Scientist: The target is adenine phosphoribosyltransferase: MLEKLKKLWETSPVVMKGHYRYVVHPITDGIPYIEPELLEDIVEKIMEVADLNVDYIVTPEAMGIPIATLLSYKTKIPLNVVRKKEYKLKGELRVYQKTGYAECKMYVNGLKKGDRVLIVDDIVSTGGTLLGMIKVLKKAGIKIADVITVFERGEGKKRIEKKTDFKIKTLLRVKDR

The starting binder is: QKKMDSDELIEYGDLLAEIARKTGDWKEALRLMMEAEKNSKSEEGAYIVLEFAQNNGLEEYLQ

The two are predicted to dock like this:
Amino acid sequence: MLEKLKKLWETSPVVMKGHYRYVVHPITDGIPYIEPELLEDIVEKIMEVADLNVDYIVTPEAMGIPIATLLSYKTKIPLNVVRKKEYKLKGELRVYQKTGYAECKMYVNGLKKGDRVLIVDDIVSTGGTLLGMIKVLKKAGIKIADVITVFERGEGKKRIEKKTDFKIKTLLRVKDR
Amino acid sequence: QKKMDSDELIEYGDLLAEIARKTGDWKEALRLMMEAEKNSKSEEGAYIVLEFAQNNGLEEYLQ
């Protein structure tokens, strides 16, 4: 599994946005496709290492969803999706970046104080989204049992671990291409 | 002159976005962000700029 993820990262196409390089990877982008066997191997590894004693699997859209969906199906733990869309439902939580005046990136609905959650995502890079989710869920009295991503790139994991009490589990550290 | 690390670059981007939200000048915000990254000591700076552009709908201006 890890060797295939490494090879895919190293051989995936790079799209240039001016001088900026963006790797288009099957796991982080769904392109050209996600092989079902690879997805199953990833989810099985998550089941080995993550704390599954939770009420919900929580994932931010978009590319955490394929991973979290198969994990939910195999474990029979309900899936909750953090959306970029505001619904204005009662109890909706706003995931802020860094300041009280910053525009909200994402919205959490359907969780309540005392719920235990496993947070799953495809990659942690700068860590901004994941850190914001951790902060807002913790403030709402939701218990974060574990946090896991497939990829780690850059310093986001260390940044989150320095700013919170949470350790972030990652399956593979990747480098910029 | 002191070069920004990754945390400082992220904070600068948040400030630029806050200003651009009031002024509407998102092209200038991106230009300043790209300039700051170029002069930074951040090893992940390119991804920080890319995320800034994606989060604010500015990817077309990276070209």

Colleague: Every structure and binding outcome we discuss is a computed prediction, not a measurement.

Scientist: What do the binder mutations I10→E, V49→M and L62→W do?

Colleague: The start has no reliable placement on the target, so the old contacts are unknown. This variant underperforms in silico. It cannot be placed confidently either, leaving the reason open.

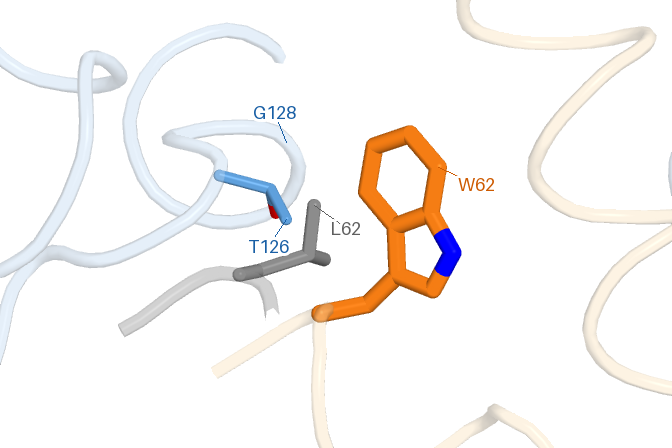
L62→W near target T126 and G128, with the old binder laid onto the new pose, the old side chain gray, the new orange and target residues blue. Here and below, any dashes link polar atoms that lie close in one sampled model; the discussion ignores those that don't recur across predictions.

Scientist: And L50→D with L62→E, again without known contacts?

Colleague: Trading these leucines for acids is predicted to be harmless but no help. The docking stays uncertain, and the start remains the incumbent.

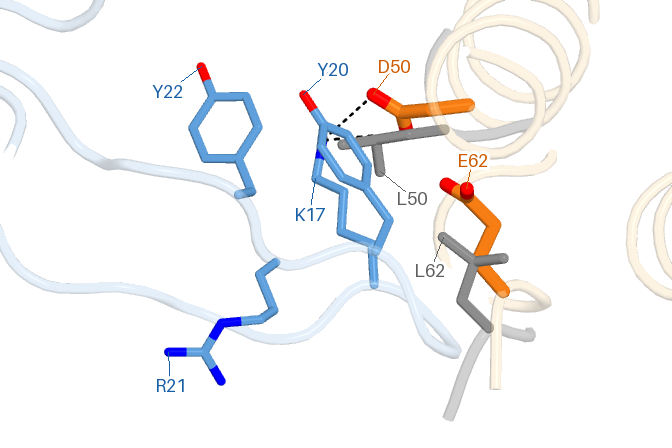
L50→D and L62→E with target K17, Y20, R21 and Y22.

Scientist: What about V49→Y and N56→R, in helix 3 of the same unplaced binder?

Colleague: This variant is predicted to bind more tightly and becomes the incumbent. A credible pose emerges: Y49 lies against target H19 and hydrogen-bonds to its backbone, while R56 forms a salt bridge with target E103. Either could help fix the orientation.

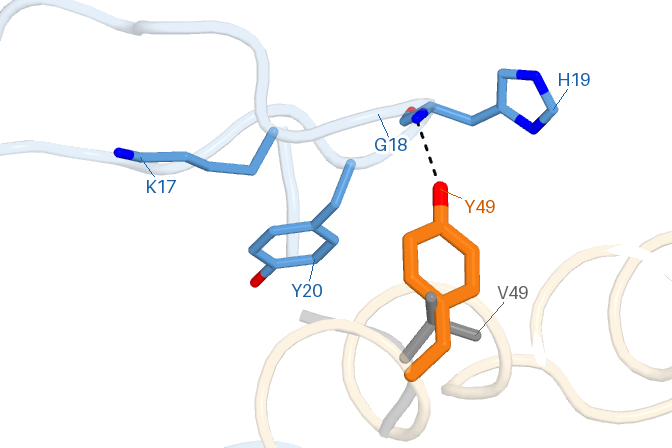
V49→Y with target K17, G18, H19 and Y20.

Scientist: How do D7→G, A17→R and R21→A in helix 1 fare?

Colleague: D7 pairs with target R159, A17 grazes target E103, and R21 rests against target A102. The change is computed to be strongly unfavorable, and the pose becomes unreliable. Glycine removes a salt bridge and tends to loosen helices, though all three mutations may contribute.

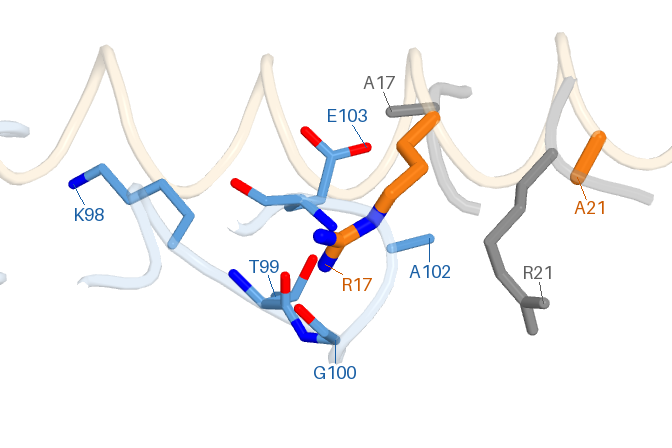
A17→R and R21→A, laid onto the earlier pose, with target K98, T99, G100, A102 and E103.

Scientist: And D14→L with I48→H?

Colleague: D14 contacts target K98, and I48 brushes target T126. Predicted affinity is much lower, with no dependable pose. Leucine may suit the lysine's surroundings poorly, or a polar histidine may disturb helix 3's packing.

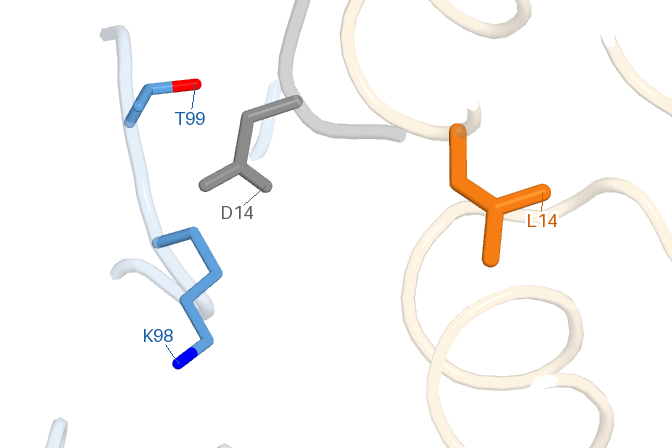
D14→L, laid onto the earlier pose, with target K98 and T99.

Scientist: What happens with I10→Q and R21→Y?

Colleague: I10 nestles against target K98 and R159, and R21 against target A102. The pair is predicted to be very harmful, and the placement is again uncertain. Isoleucine plausibly covers the nonpolar stems of those long side chains better than glutamine, but its role isn't isolated.

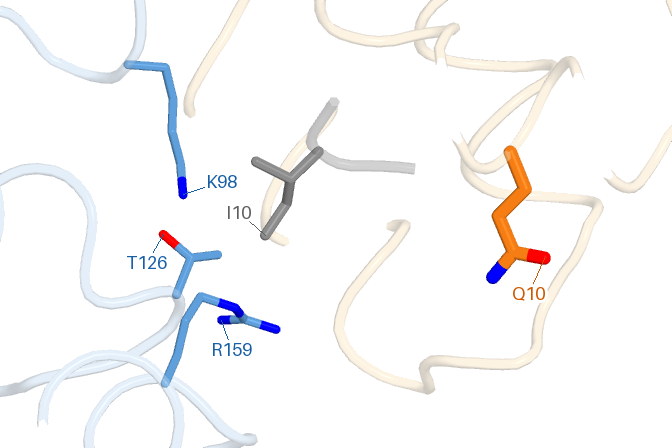
I10→Q, laid onto the earlier pose, with target K98, T126 and R159.

Scientist: What about M34→E alone, in helix 2?

Colleague: M34 only skims target G18. The variant outperforms in silico and is carried forward. E34 lightly touches target H19, while Y49 loses its hydrogen bond and binder L62 loses contact with target K17. These contacts don't explain the gain.

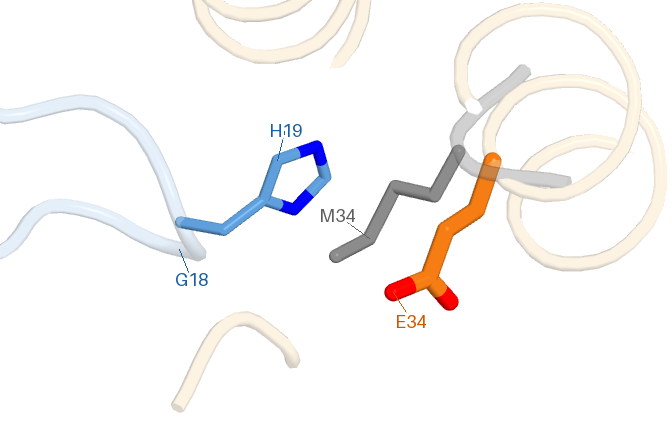
M34→E with target G18 and H19.

Scientist: And E44→D with L50→Y?

Colleague: E44, in a loop, pairs with target R159 and touches target E155, hydrogen-bonding to its backbone. L50 lies against target K17 and Y20. Predicted affinity is higher, so both mutations stay. The shorter D44 pairs with target R153 instead, despite the like charge of target D176 nearby. Y50 also reaches target Y22, and binder L62 regains target K17. Broader aromatic packing and the new salt bridge are both plausible causes.

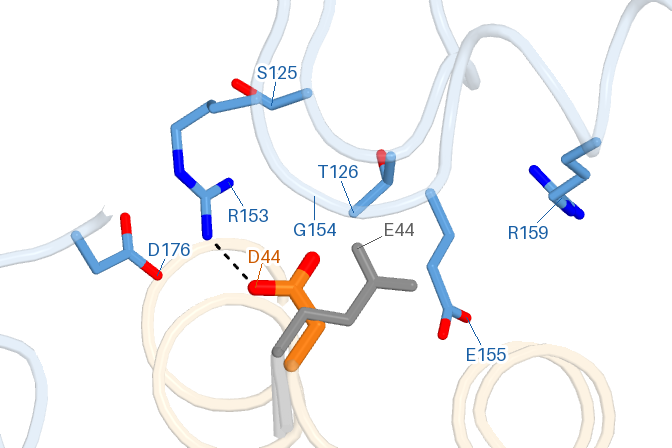
E44→D with target S125, T126, R153, G154, E155, R159 and D176.

Scientist: Does the neighboring charge reversal, E43→K, matter?

Colleague: E43 has no lasting contact with the target. The mutation is predicted to be harmless, without a gain, so the incumbent stands. K43 finds no partner either, which probably explains the tolerance, although binder K38 loses contact with target H19.

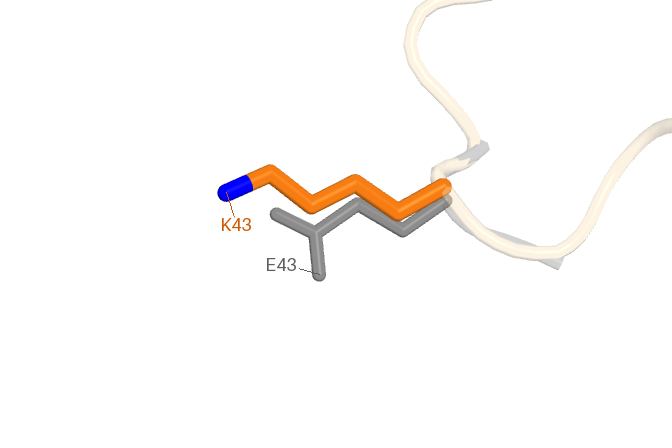
E43→K, with no target residue close enough to draw.

Scientist: What about reverting Y49→V, together with Q54→E?

Colleague: Neither residue consistently touches the target in the incumbent. The combination is computed to be favorable and is kept. The new residues make no stable contacts either. Binder E34 and K38 lose contact with target H19, and binder D14 no longer sits near the like-charged target E103. Relieving that repulsion may help, but the cause is unclear.

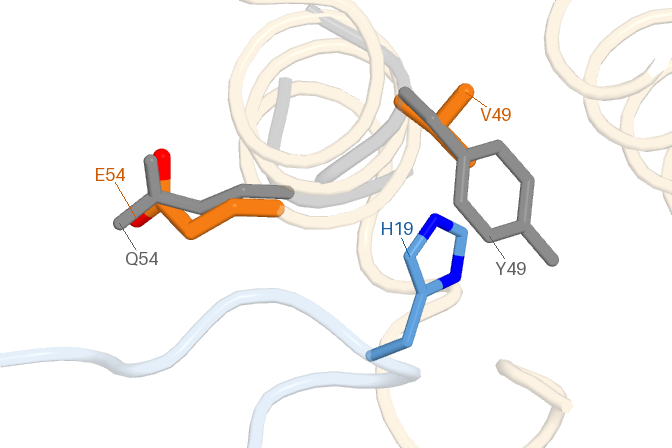
Y49→V and Q54→E with target H19.

Scientist: How do R21→H, W26→H and E51→S turn out?

Colleague: R21 now leans on target E103, which W26 just brushes, and E51 touches and hydrogen-bonds to target T126. The variant is predicted to bind far more weakly. None of the replacements holds a contact, and the pose shifts. Binder D5 and E11 pair with target K162 and K163, but I10 loses target T126 and R159, and D44 loses target R153. Serine is probably too short to replace E51, and losing tryptophan may also unsettle the fold.

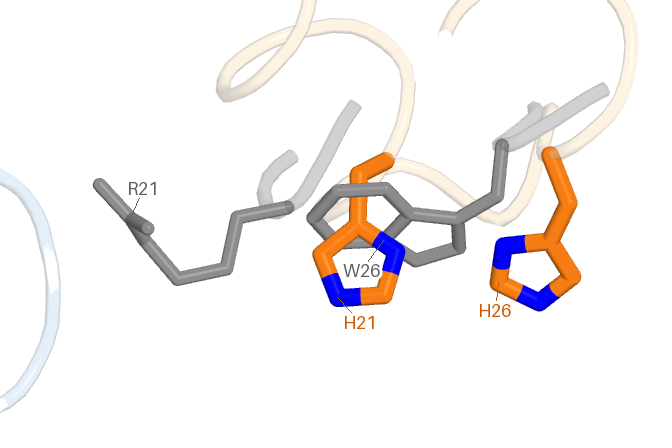
R21→H and W26→H, with the old binder laid onto the new pose and no target residue close enough to draw.

Scientist: And R21→H paired with L62→G?

Colleague: R21 meets target E103, and L62, in the tail, covers target K17 and G18. This one underperforms in silico. H21 still touches target E103 and hydrogen-bonds to it, and binder N55 gains contact with target K105, but G62 holds nothing. The missing leucine packing is the likelier cost.

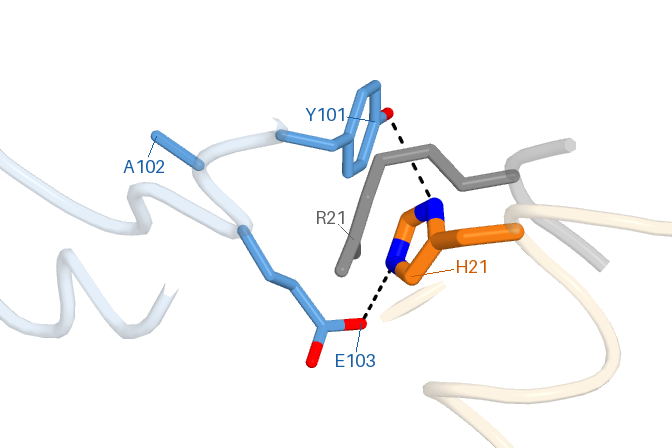
R21→H with target Y101, A102 and E103.

Scientist: What do A46→Y, N55→F and L62→A do?

Colleague: A46 sits against target H19 and Y20, N55 grazes target K105, and L62 covers target K17 and G18. Together they are computed to be highly unfavorable, leaving no trustworthy pose. Tyrosine may be too bulky where alanine fits, though the other mutations could matter as much.

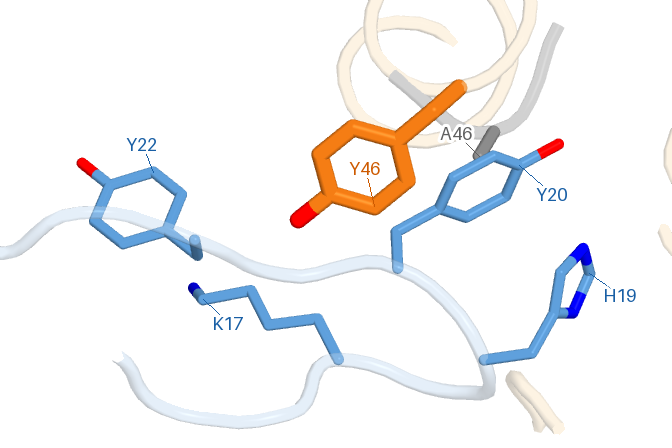
A46→Y with target K17, H19, Y20 and Y22.

Scientist: And M4→L, E11→S and D14→Y?

Colleague: M4 and E11 lack persistent contacts, while D14 now touches target Y101. The set is predicted to be helpful and gives a new incumbent. Y14 spreads across target Q97, K98 and Y101, S11 brushes target K98, and L4 stays clear. Binder E18 gains a hydrogen bond to the backbone of target A102, while R21 leaves target E103. Tyrosine's broad ring and polar tip may fit this partly polar loop better than the earlier leucine, though neither appears alone.

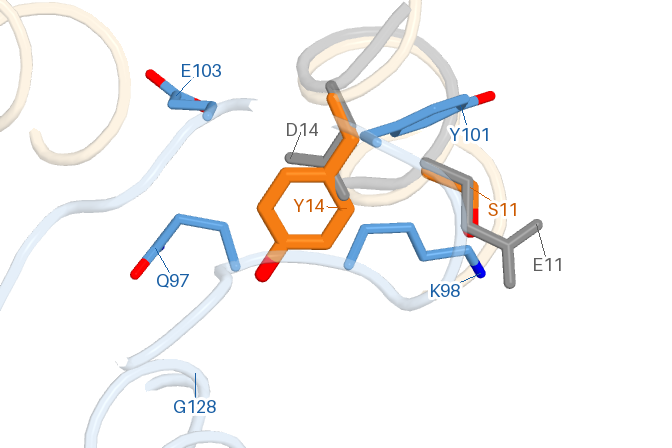
D14→Y and E11→S with target Q97, K98, Y101, E103 and G128.

Scientist: What about D7→N with Y50→V?

Colleague: D7 forms a salt bridge with target R159, and Y50 spans target K17, Y20 and Y22. Predicted affinity is far lower. N7 hydrogen-bonds to the arginine without a charge pair, and V50 reaches only target Y20. The pose moves, pulling I10 off target T126 and Y14 off target Q97 and Y101. Weakening two separate anchors probably lets the binder slip.

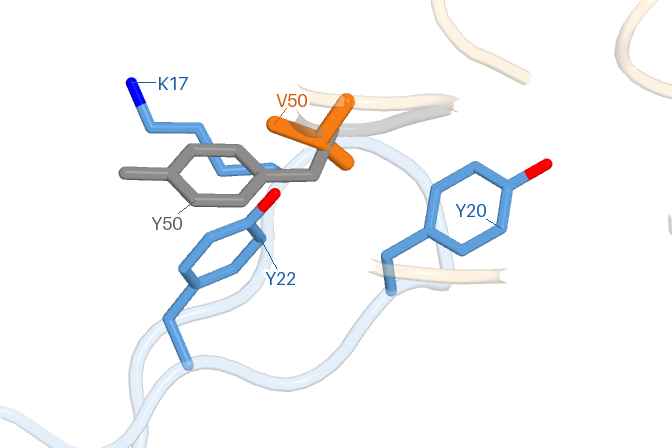
Y50→V with target K17, Y20 and Y22.

Scientist: And E59→A by itself?

Colleague: E59, just past helix 3, forms a salt bridge with target K17. The mutation is predicted to be severely harmful, and the binder can no longer be placed with confidence. With nothing else changed, this suggests the charge pair is a key anchor.

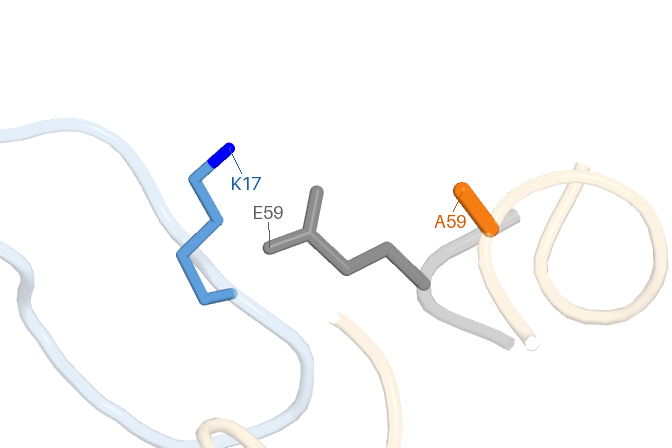
E59→A, laid onto the earlier pose, with target K17.

Scientist: How do L15→H, R56→Q and E59→R fare?

Colleague: L15 skims target Y101, while R56 and E59 pair with target E103 and K17, respectively. The variant is predicted to bind much more weakly. H15 and Q56 merely graze target K98 and K105, R59 puts a positive charge beside target K17, and E18 loses its hydrogen bond. Lost charge pairing and added repulsion are the likely reasons.

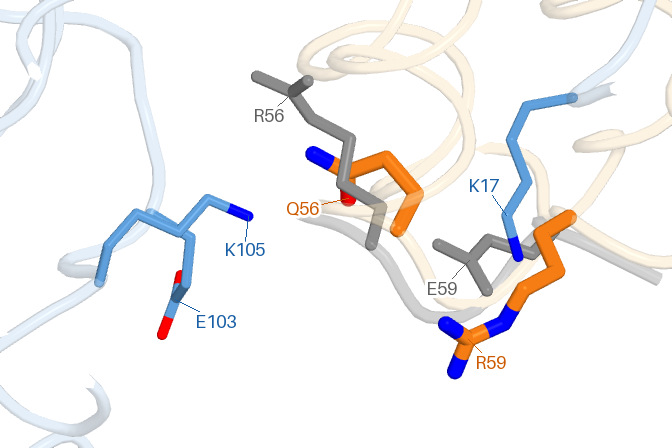
R56→Q and E59→R with target K17, E103 and K105.

Scientist: Which design is best overall?

Colleague: The incumbent carrying M4→L, E11→S, D14→Y, M34→E, E44→D, L50→Y, Q54→E and N56→R. It far outperforms the start in silico and has a confidently predicted interface.

Its sequence is: QKKLDSDELISYGYLLAEIARKTGDWKEALRLMEEAEKNSKSEDGAYIVYEFAENRGLEEYLQ

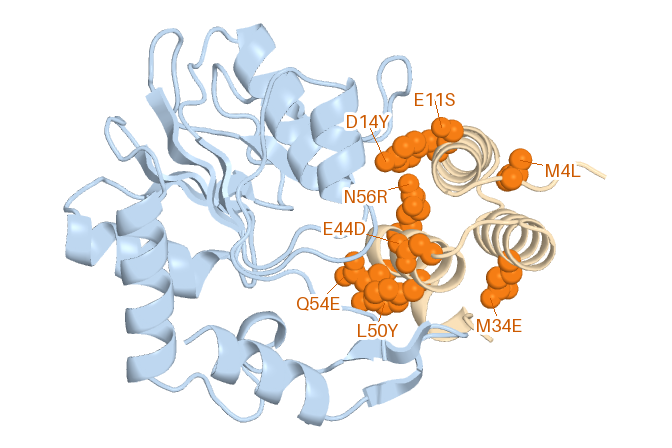
The whole final complex, with the target pale blue, the binder pale orange and side chains differing from the start as orange spheres.

Scientist: So what does this target want from a binder?

Colleague: The predictions favor complementary charges around aromatic packing. Binder E59 opposite target K17 has the clearest support. The other charge pairs are binder D7 with target R159, D44 with target R153, and R56 with target E103.

They favor tyrosines at binder 14, against target Q97, K98 and Y101, and at 50, against target K17, Y20 and Y22. Binder Y47, never varied, touches target Y20, S125, T126 and R153. Nonpolar I10 and L62 cover target T126 and K17, respectively, and small A46 fits beside target H19 and Y20. Polar E18, E51 and N55 hydrogen-bond to the target's A102 backbone, T126 and K105, respectively.

The predictions argue against removing or reversing the paired charges, shrinking residues 50, 51 or 62, and crowding position 46, though most of that evidence comes from combined mutations.